Designing a minibinder against a PqqD family chaperone

The binder covers a run of strands and the neighbouring helices on its target, a PqqD family peptide modification chaperone from Pontixanthobacter. This surface mixes hydrophobic patches with acidic side chains and exposed backbone.

Target: MSAIRKASGEFIETDVDDETIIVSLASGELFSVKETGLAIWKLIDGSRDRGQLITALSAAYSVDETEIAYDIDAFLTDAARAGLLA

Starting binder, 63 residues: MSAAARAARKNRKYPPAYFEQVENPAYWIEKIKAKRKRKKKLTPQELELLALLIRLERKLKKQ

A model of the two together, with the target as the first chain:
């Protein structure tokens, strides 16, 4: 599978305290990313496919891949629907 | 979703994978302004975002 990439140029993002806010340039919609979602978001850098992302977060939180895979898939679905992934 | 997957989500041992749409830019405007007061400056990206959020807030007030 190919690496997961952000749709750079389709949004603006900035870190504020423990959150990242994202503004879609296409829709003007605003999103807040924090906690495990922020960890997922920061690991989406063009170097990892889905399986590699799951493995990295499973190791970071010391939890089974099956347990966290569901949350990662839900995050990726939401981010894709928001137009934030290439 | 299987019963096992539901149980795992209910008893999750890590923070939620938070990704939520924000309806009101005012919350973020205030957080960014507070950051500027603490840090004495904002990055160019933060300034651009602040200007955008203020424009969005003004559009919402005209409705």
């Amino acid at each position: 599978m190919s690496a997961i990439r952000k749709a750079s140029g389709e949004f603006i993002e900035t870190d504020v305290d423990d959150e990242t806010i994202i503004v879609s340039l296409a829709s003007g919609e605003l999103f807040s990313v924090k906690e495990t979602g922020l960890a997922i978001w920061k690991l989406i850098d063009g170097s990892r496919d889905r399986g590699q992302l799951i493995t990295a977060l499973s190791a970071a939180y010391s939890v089974d891949e099956t347990e966290i895979a569901y949350d990662i898939d839900a995050f990726l679905t939401d981010a894709a629907r928001a137009g934030l992934l290439a | 979703m299987s019963a096992a997957a539901r149980a795992a989500r209910k008893n999750r041992k890590y923070p939620p994978a938070y990704f939520e749409q924000v309806e009101n830019p005012a919350y973020w405007i205030e957080k960014i302004k507070a950051k500027r007061k603490r840090k004495k400056k904002l990055t160019p990206q933060e300034l651009e975002l602040l200007a955008l959020l203020i424009r969005l807030e003004r559009k919402l007030k005209k409705q």

All structures here are computed, and every change in binding reflects a model's assessment of the interface, not a measurement. Mutations are always in the binder, and each is made on the best design so far, initially the starting sequence.

1. Binder Q21 rests on target F31, while K61 has no steady contact. Would you expect Q21D + K61L to help engagement? No, predicted engagement is about the same, and neither is kept. Aspartate still lies against target F31 and leucine finds no partner, suggesting some tolerance at both positions.

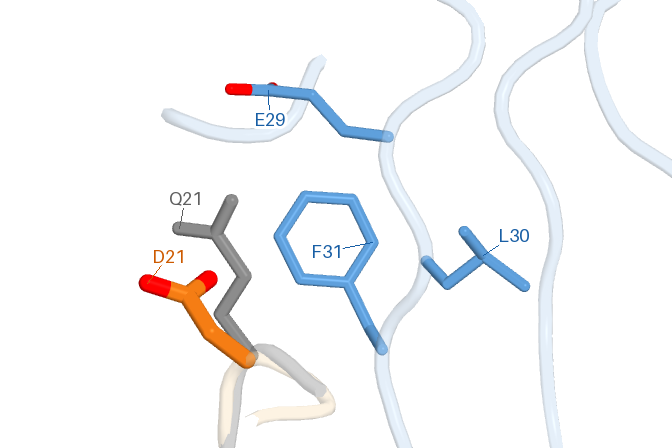
Q21D beside target E29, L30 and F31, with the old side chain gray, the new one orange and target residues blue. Each close-up shows one of several predicted models, with close polar atoms joined by dashes; only those that persist from model to model count as bonds in the text.

2. Binder P16 shares a backbone hydrogen bond with target T36, and P25 touches target L30. Does P16R + P25K reduce binding? Yes, predicted binding falls, and the model cannot place the binder reliably. Prolines restrict the backbone, so losing either may loosen the shape presented to the target.

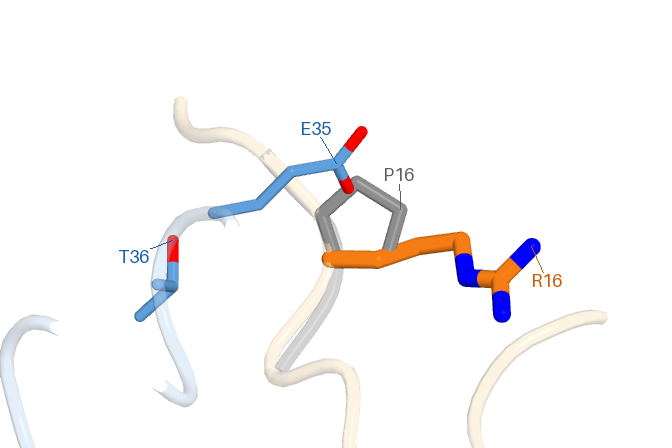
P16R beside target E35 and T36.

3. Binder A8 makes no lasting contact, while R12 forms a salt bridge with target D71. Does A8W + R12G retain, exceed or fall short of the starting binding? It retains it, by prediction, and is set aside. Tryptophan only grazes target E67 and glycine loses the bridge, which therefore looks dispensable.

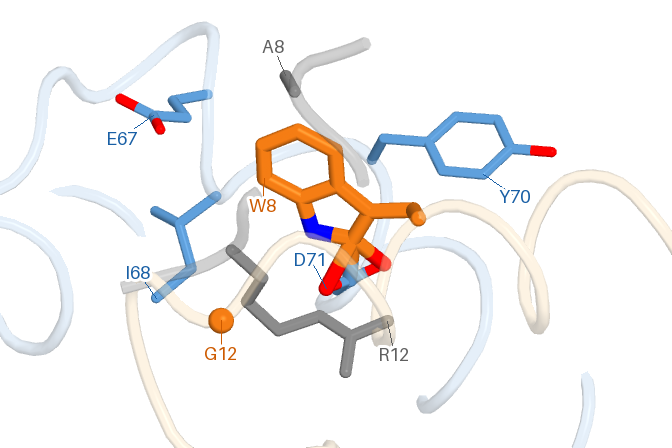
A8W + R12G near target E67 and D71, with the old binder laid onto the new pose.

4. Binder Y14 nestles among target T36, Y61, V63 and I68, hydrogen bonding to D71 and the backbone of E67. Binder I32 brushes target V16 and I21. How does binding shift, if at all, with Y14L + I32K? Predicted binding drops sharply, with no dependable pose. Leucine lacks the ring and hydroxyl, though a charge at position 32 could also be responsible.

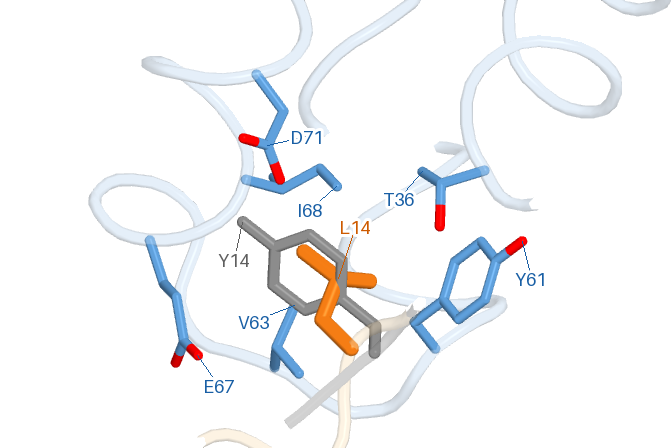
Y14L among target T36, Y61, E67 and D71.

5. Binder P15 lies against target E35 and Y61, with a backbone hydrogen bond to T36, and binder R38 pairs with target D17. Should P15L + R38K help engagement? No, it is expected to hinder it, and the placement becomes uncertain. Lysine preserves the charge, so the lost proline is the likelier, though unproven, cause.

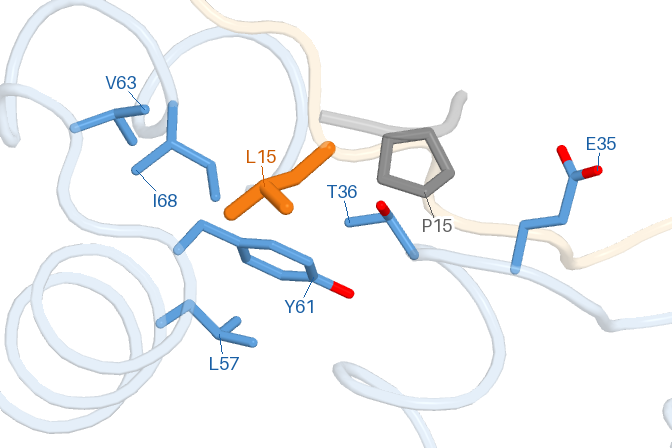
P15L near target E35, T36 and Y61, with the variant laid onto the earlier pose.

6. Binder F19 sits among target F31, V33, F75, D78, A79, A82 and L84, and binder L53 touches target L30. Does F19I + L53I weaken binding? Yes, the prediction is weaker, without a trustworthy pose. Isoleucine may fill this largely hydrophobic pocket less well than a broad ring, but position 53 could contribute.

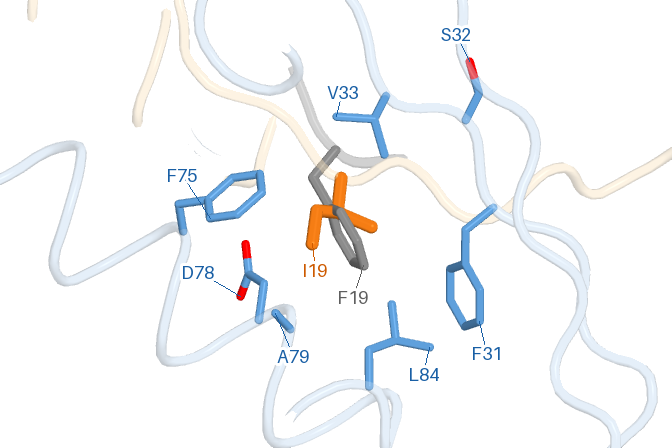
F19I among target F31, V33, F75 and L84.

7. Binder A17 touches target T36, close to F19 in its pocket. Does A17M + F19K match, beat or fall below the best design so far? It falls far below in predicted binding, and no convincing pose emerges. Burying a lysine would probably be costly, and methionine may add crowding.

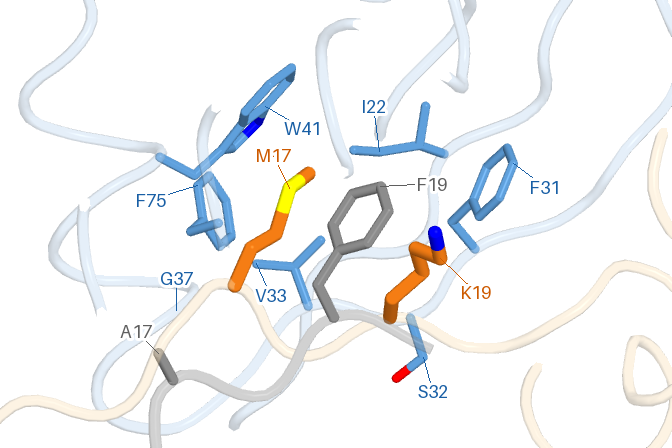
A17M + F19K near target F31, V33 and F75, with the variant laid onto the earlier pose.

8. Binder R9 leans on target Y70, and Y14 lies between target Y61 and D71. Which way does R9M + Y14W move binding? Predicted binding hardly moves, so the starting design stays. Methionine lets go of the target, while tryptophan keeps a hydrogen bond to target D71 and reaches I40, L57 and I72. Another aromatic hydrogen bond donor apparently suits this pocket.

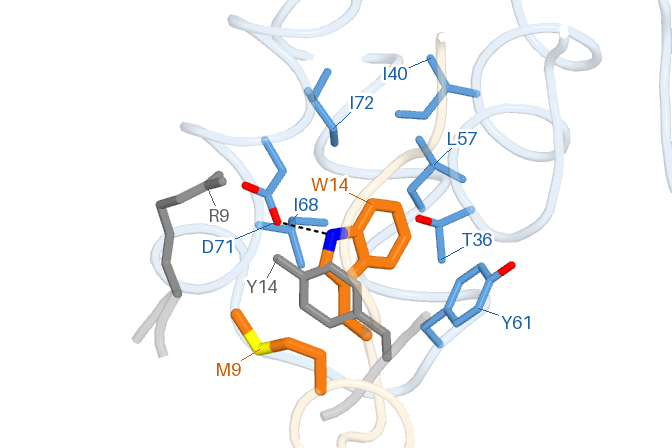
Y14W + R9M with target I40, L57, Y61, D71 and I72.

9. Consider again binder Y14, bonded to target D71, and I32, at the edge of target V16 and I21. Would Y14I + I32N help engagement? No, it should hinder it severely, and the modelled pose is unreliable. As in design 4, an aliphatic residue at 14 accompanies a polar one at 32, so their effects cannot be separated.

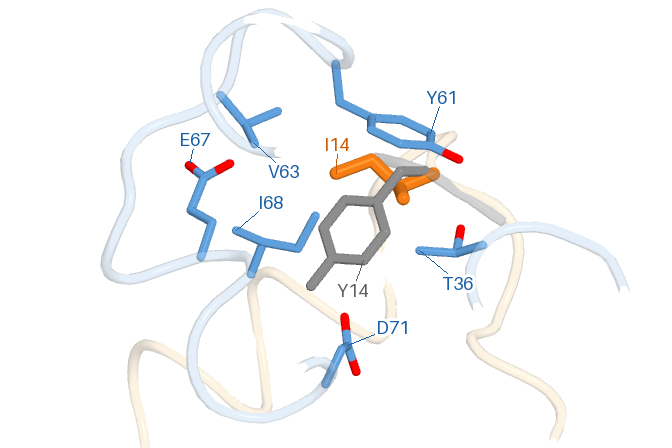
Y14I among target Y61, V63, I68 and D71.

10. Binder R12 pairs with target D71, and L56 skims target G28 and L30. Does R12N + L56V reduce binding? No, predicted binding holds, and neither is adopted. Valine still skims target L30, and losing the salt bridge again seems to cost little.

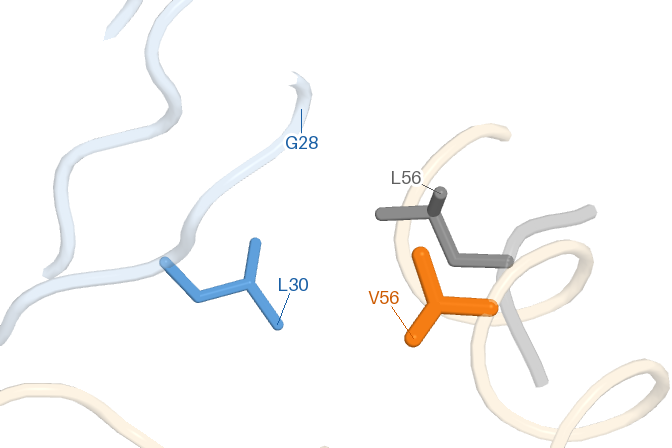
L56V beside target G28 and L30.

11. Binder W28 covers target E19, I21 and S32, while I32 lightly meets target V16 and I21. Does W28Y + I32L equal, exceed or trail the best design so far? It far exceeds it in predicted binding, and both mutations carry forward. Tyrosine still packs on target E19 and I21 and adds a hydrogen bond to E19, while leucine just reaches V16. That hydroxyl plausibly helps, though neither mutation is tested alone. The gain comes despite lost salt bridges from binder K31 to target E19 and binder R38 to target D17.

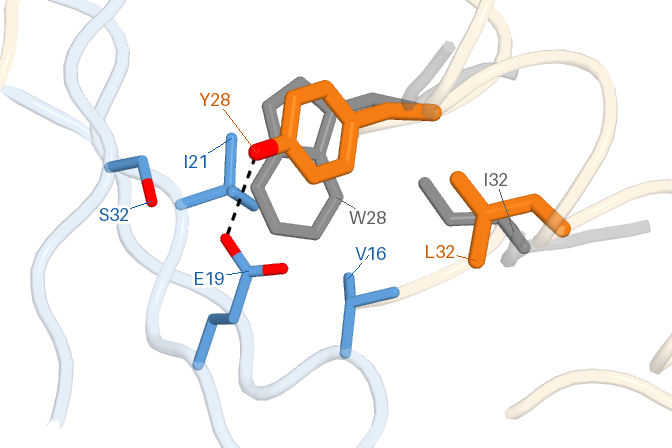
W28Y + I32L beside target V16, E19, I21 and S32.

12. Binder Y14 still fills its pocket by target Y61 and D71, and Q21 rests on target F31. How does binding respond to Y14S + Q21R? It shifts downward in the prediction. Serine touches only target Y61, and arginine's new salt bridge with target E29 apparently cannot make up for the emptied pocket.

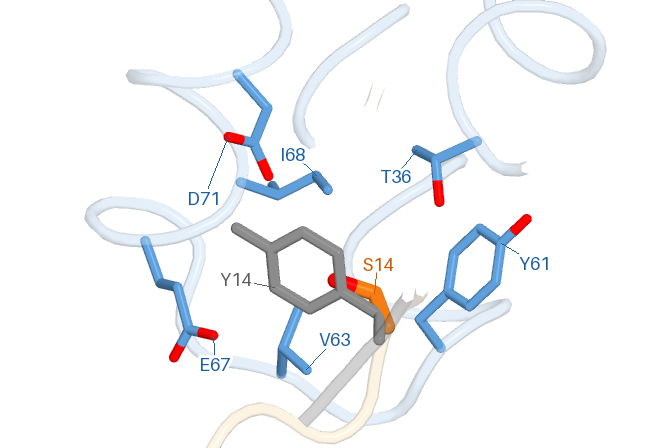
Y14S among target Y61, V63, I68 and D71.

13. Binder R9 now touches target Y70 and pairs with D71, while binder E46 lies on target T14. Would you expect R9F + E46H to help? No, predicted engagement is far poorer. The pose shifts, with phenylalanine against target T36, A39, Y61 and I68, and binder Y14 parted from target Y61 and V63. Histidine gains a hydrogen bond to the backbone of target D15. The new ring may be competing for the tyrosine's site.

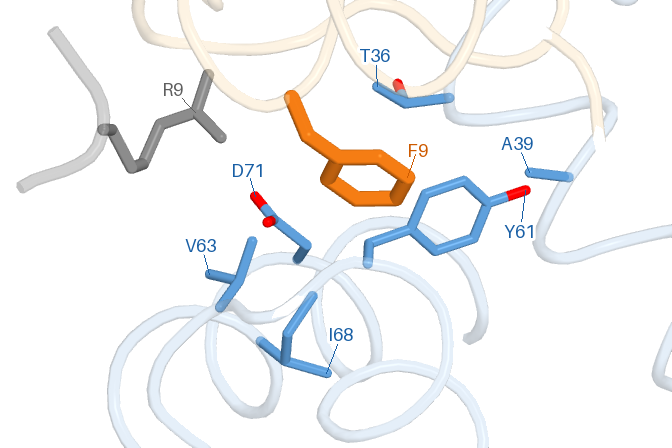
R9F near target T36, A39, Y61 and I68, with the old binder laid onto the new pose.

14. Binder R12 bridges to target D71, and Q21 contacts target F31. Does R12M + Q21R reduce binding? No, computed binding holds, and the pair is left behind. Methionine only grazes target D71, while arginine again pairs with target E29. Its harmlessness here points to serine as the problem in design 12.

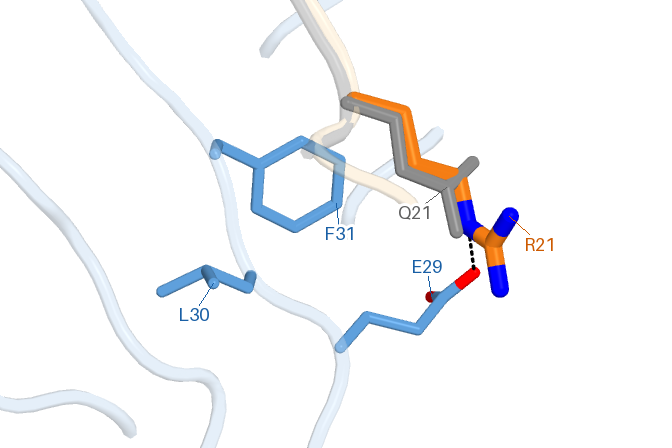
Q21R beside target E29, L30 and F31.

15. Binder R12 still has its salt bridge to target D71, and L56 just reaches target G28. Does R12M + L56I retain, exceed or fall short of the best design so far? It exceeds it in predicted binding, and both are kept. Methionine has no steady partner, isoleucine brushes target V23 and G28, and binder K13 now meets target V63. Design 14 hints that isoleucine makes the difference, but such light contacts explain little.

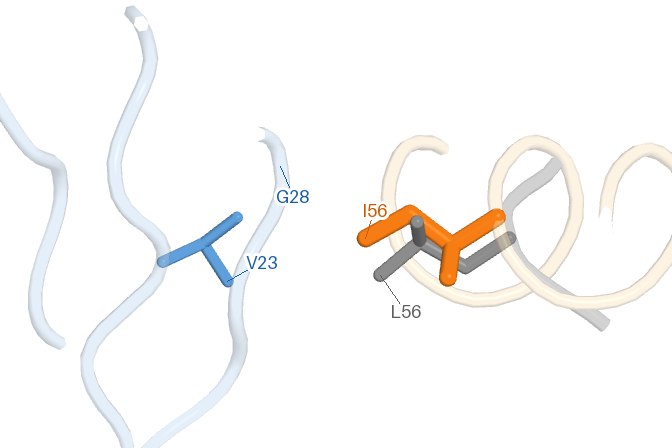
L56I beside target V23 and G28.

16. Binder Y14 hydrogen bonds to target D71 and the backbone of E67, and L53 rests on target L30. Where does Y14K + L53I take binding? Steeply downward, by prediction. Isoleucine keeps its contact, while lysine forms a salt bridge with target D71 but loses T36, V63 and the E67 bond. Charge seems a poor substitute for the ring, although L53I, also in design 6, may share the blame.

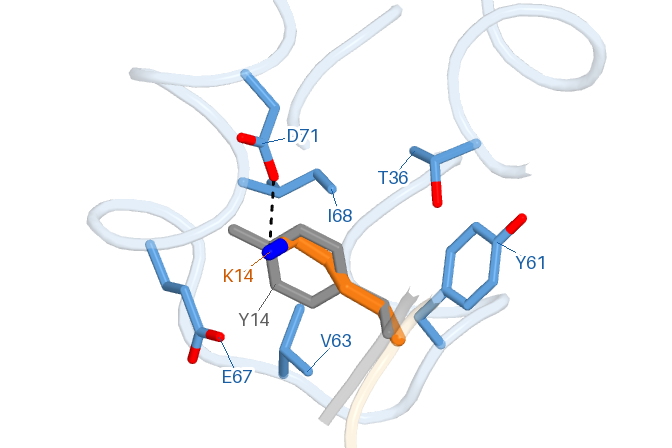
Y14K among target Y61, E67, I68 and D71.

17. Binder K35 now has no steady partner, and L49 covers target I12, T14 and I21. Should K35R + L49V help engagement? Yes, it is predicted to help, and both are kept. Arginine hydrogen bonds to the backbone of target D15, and valine keeps target I12 and T14 but releases I21. Binder Y28 gains target V16 and L30, and binder Q21 bonds to target E29. The smaller valine may let the helices settle closer, though either mutation could account for the gain.

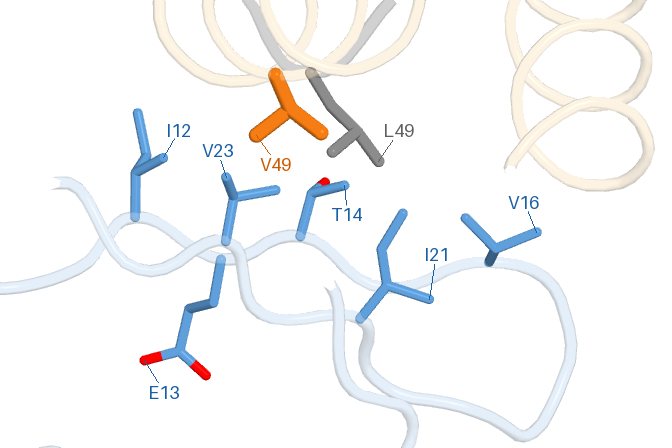
L49V near target I12, T14 and I21.

The best design overall is design 17, carrying R12M + W28Y + I32L + K35R + L49V + L56I. Its interface is confidently modelled, and its predicted binding is far better than the start's.

Final binder: MSAAARAARKNMKYPPAYFEQVENPAYYIEKLKARRKRKKKLTPQELEVLALLIRIERKLKKQ

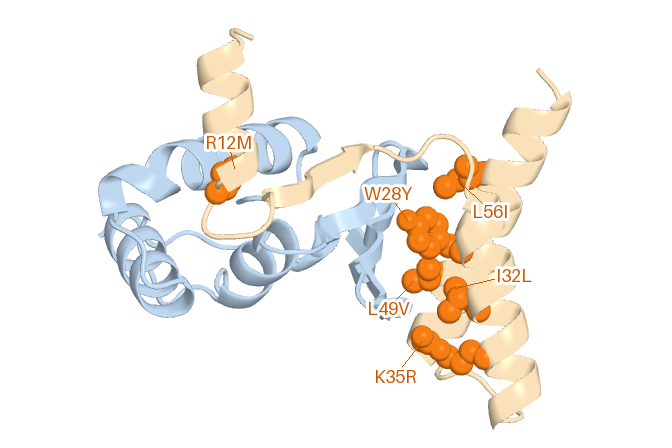
The final complex, with the target pale blue, the binder pale orange and side chains that differ from the start as orange spheres.

So what does this target want? The predictions favor two aromatic anchors on the binder: tyrosine or tryptophan at 14, donating a hydrogen bond to target D71, and phenylalanine at 19, against target F31, V33 and F75. They favor keeping binder prolines 15 and 16, and the backbone pairing of binder E20 and V22 with target S32 and L30. Over the target's strands, they favor tyrosine at binder position 28 facing target E19, arginine at 35 reaching the backbone of target D15, and aliphatic side chains at 32, 49, 52, 53 and 56.

Binder positions 12 and 21 appear tolerant, and salt bridges alone promise little. With the caution that every mutation came paired, the predictions argue against nonaromatic residues at 14 or 19, polar residues at 32, and a ring at 9 that could displace the anchor at 14.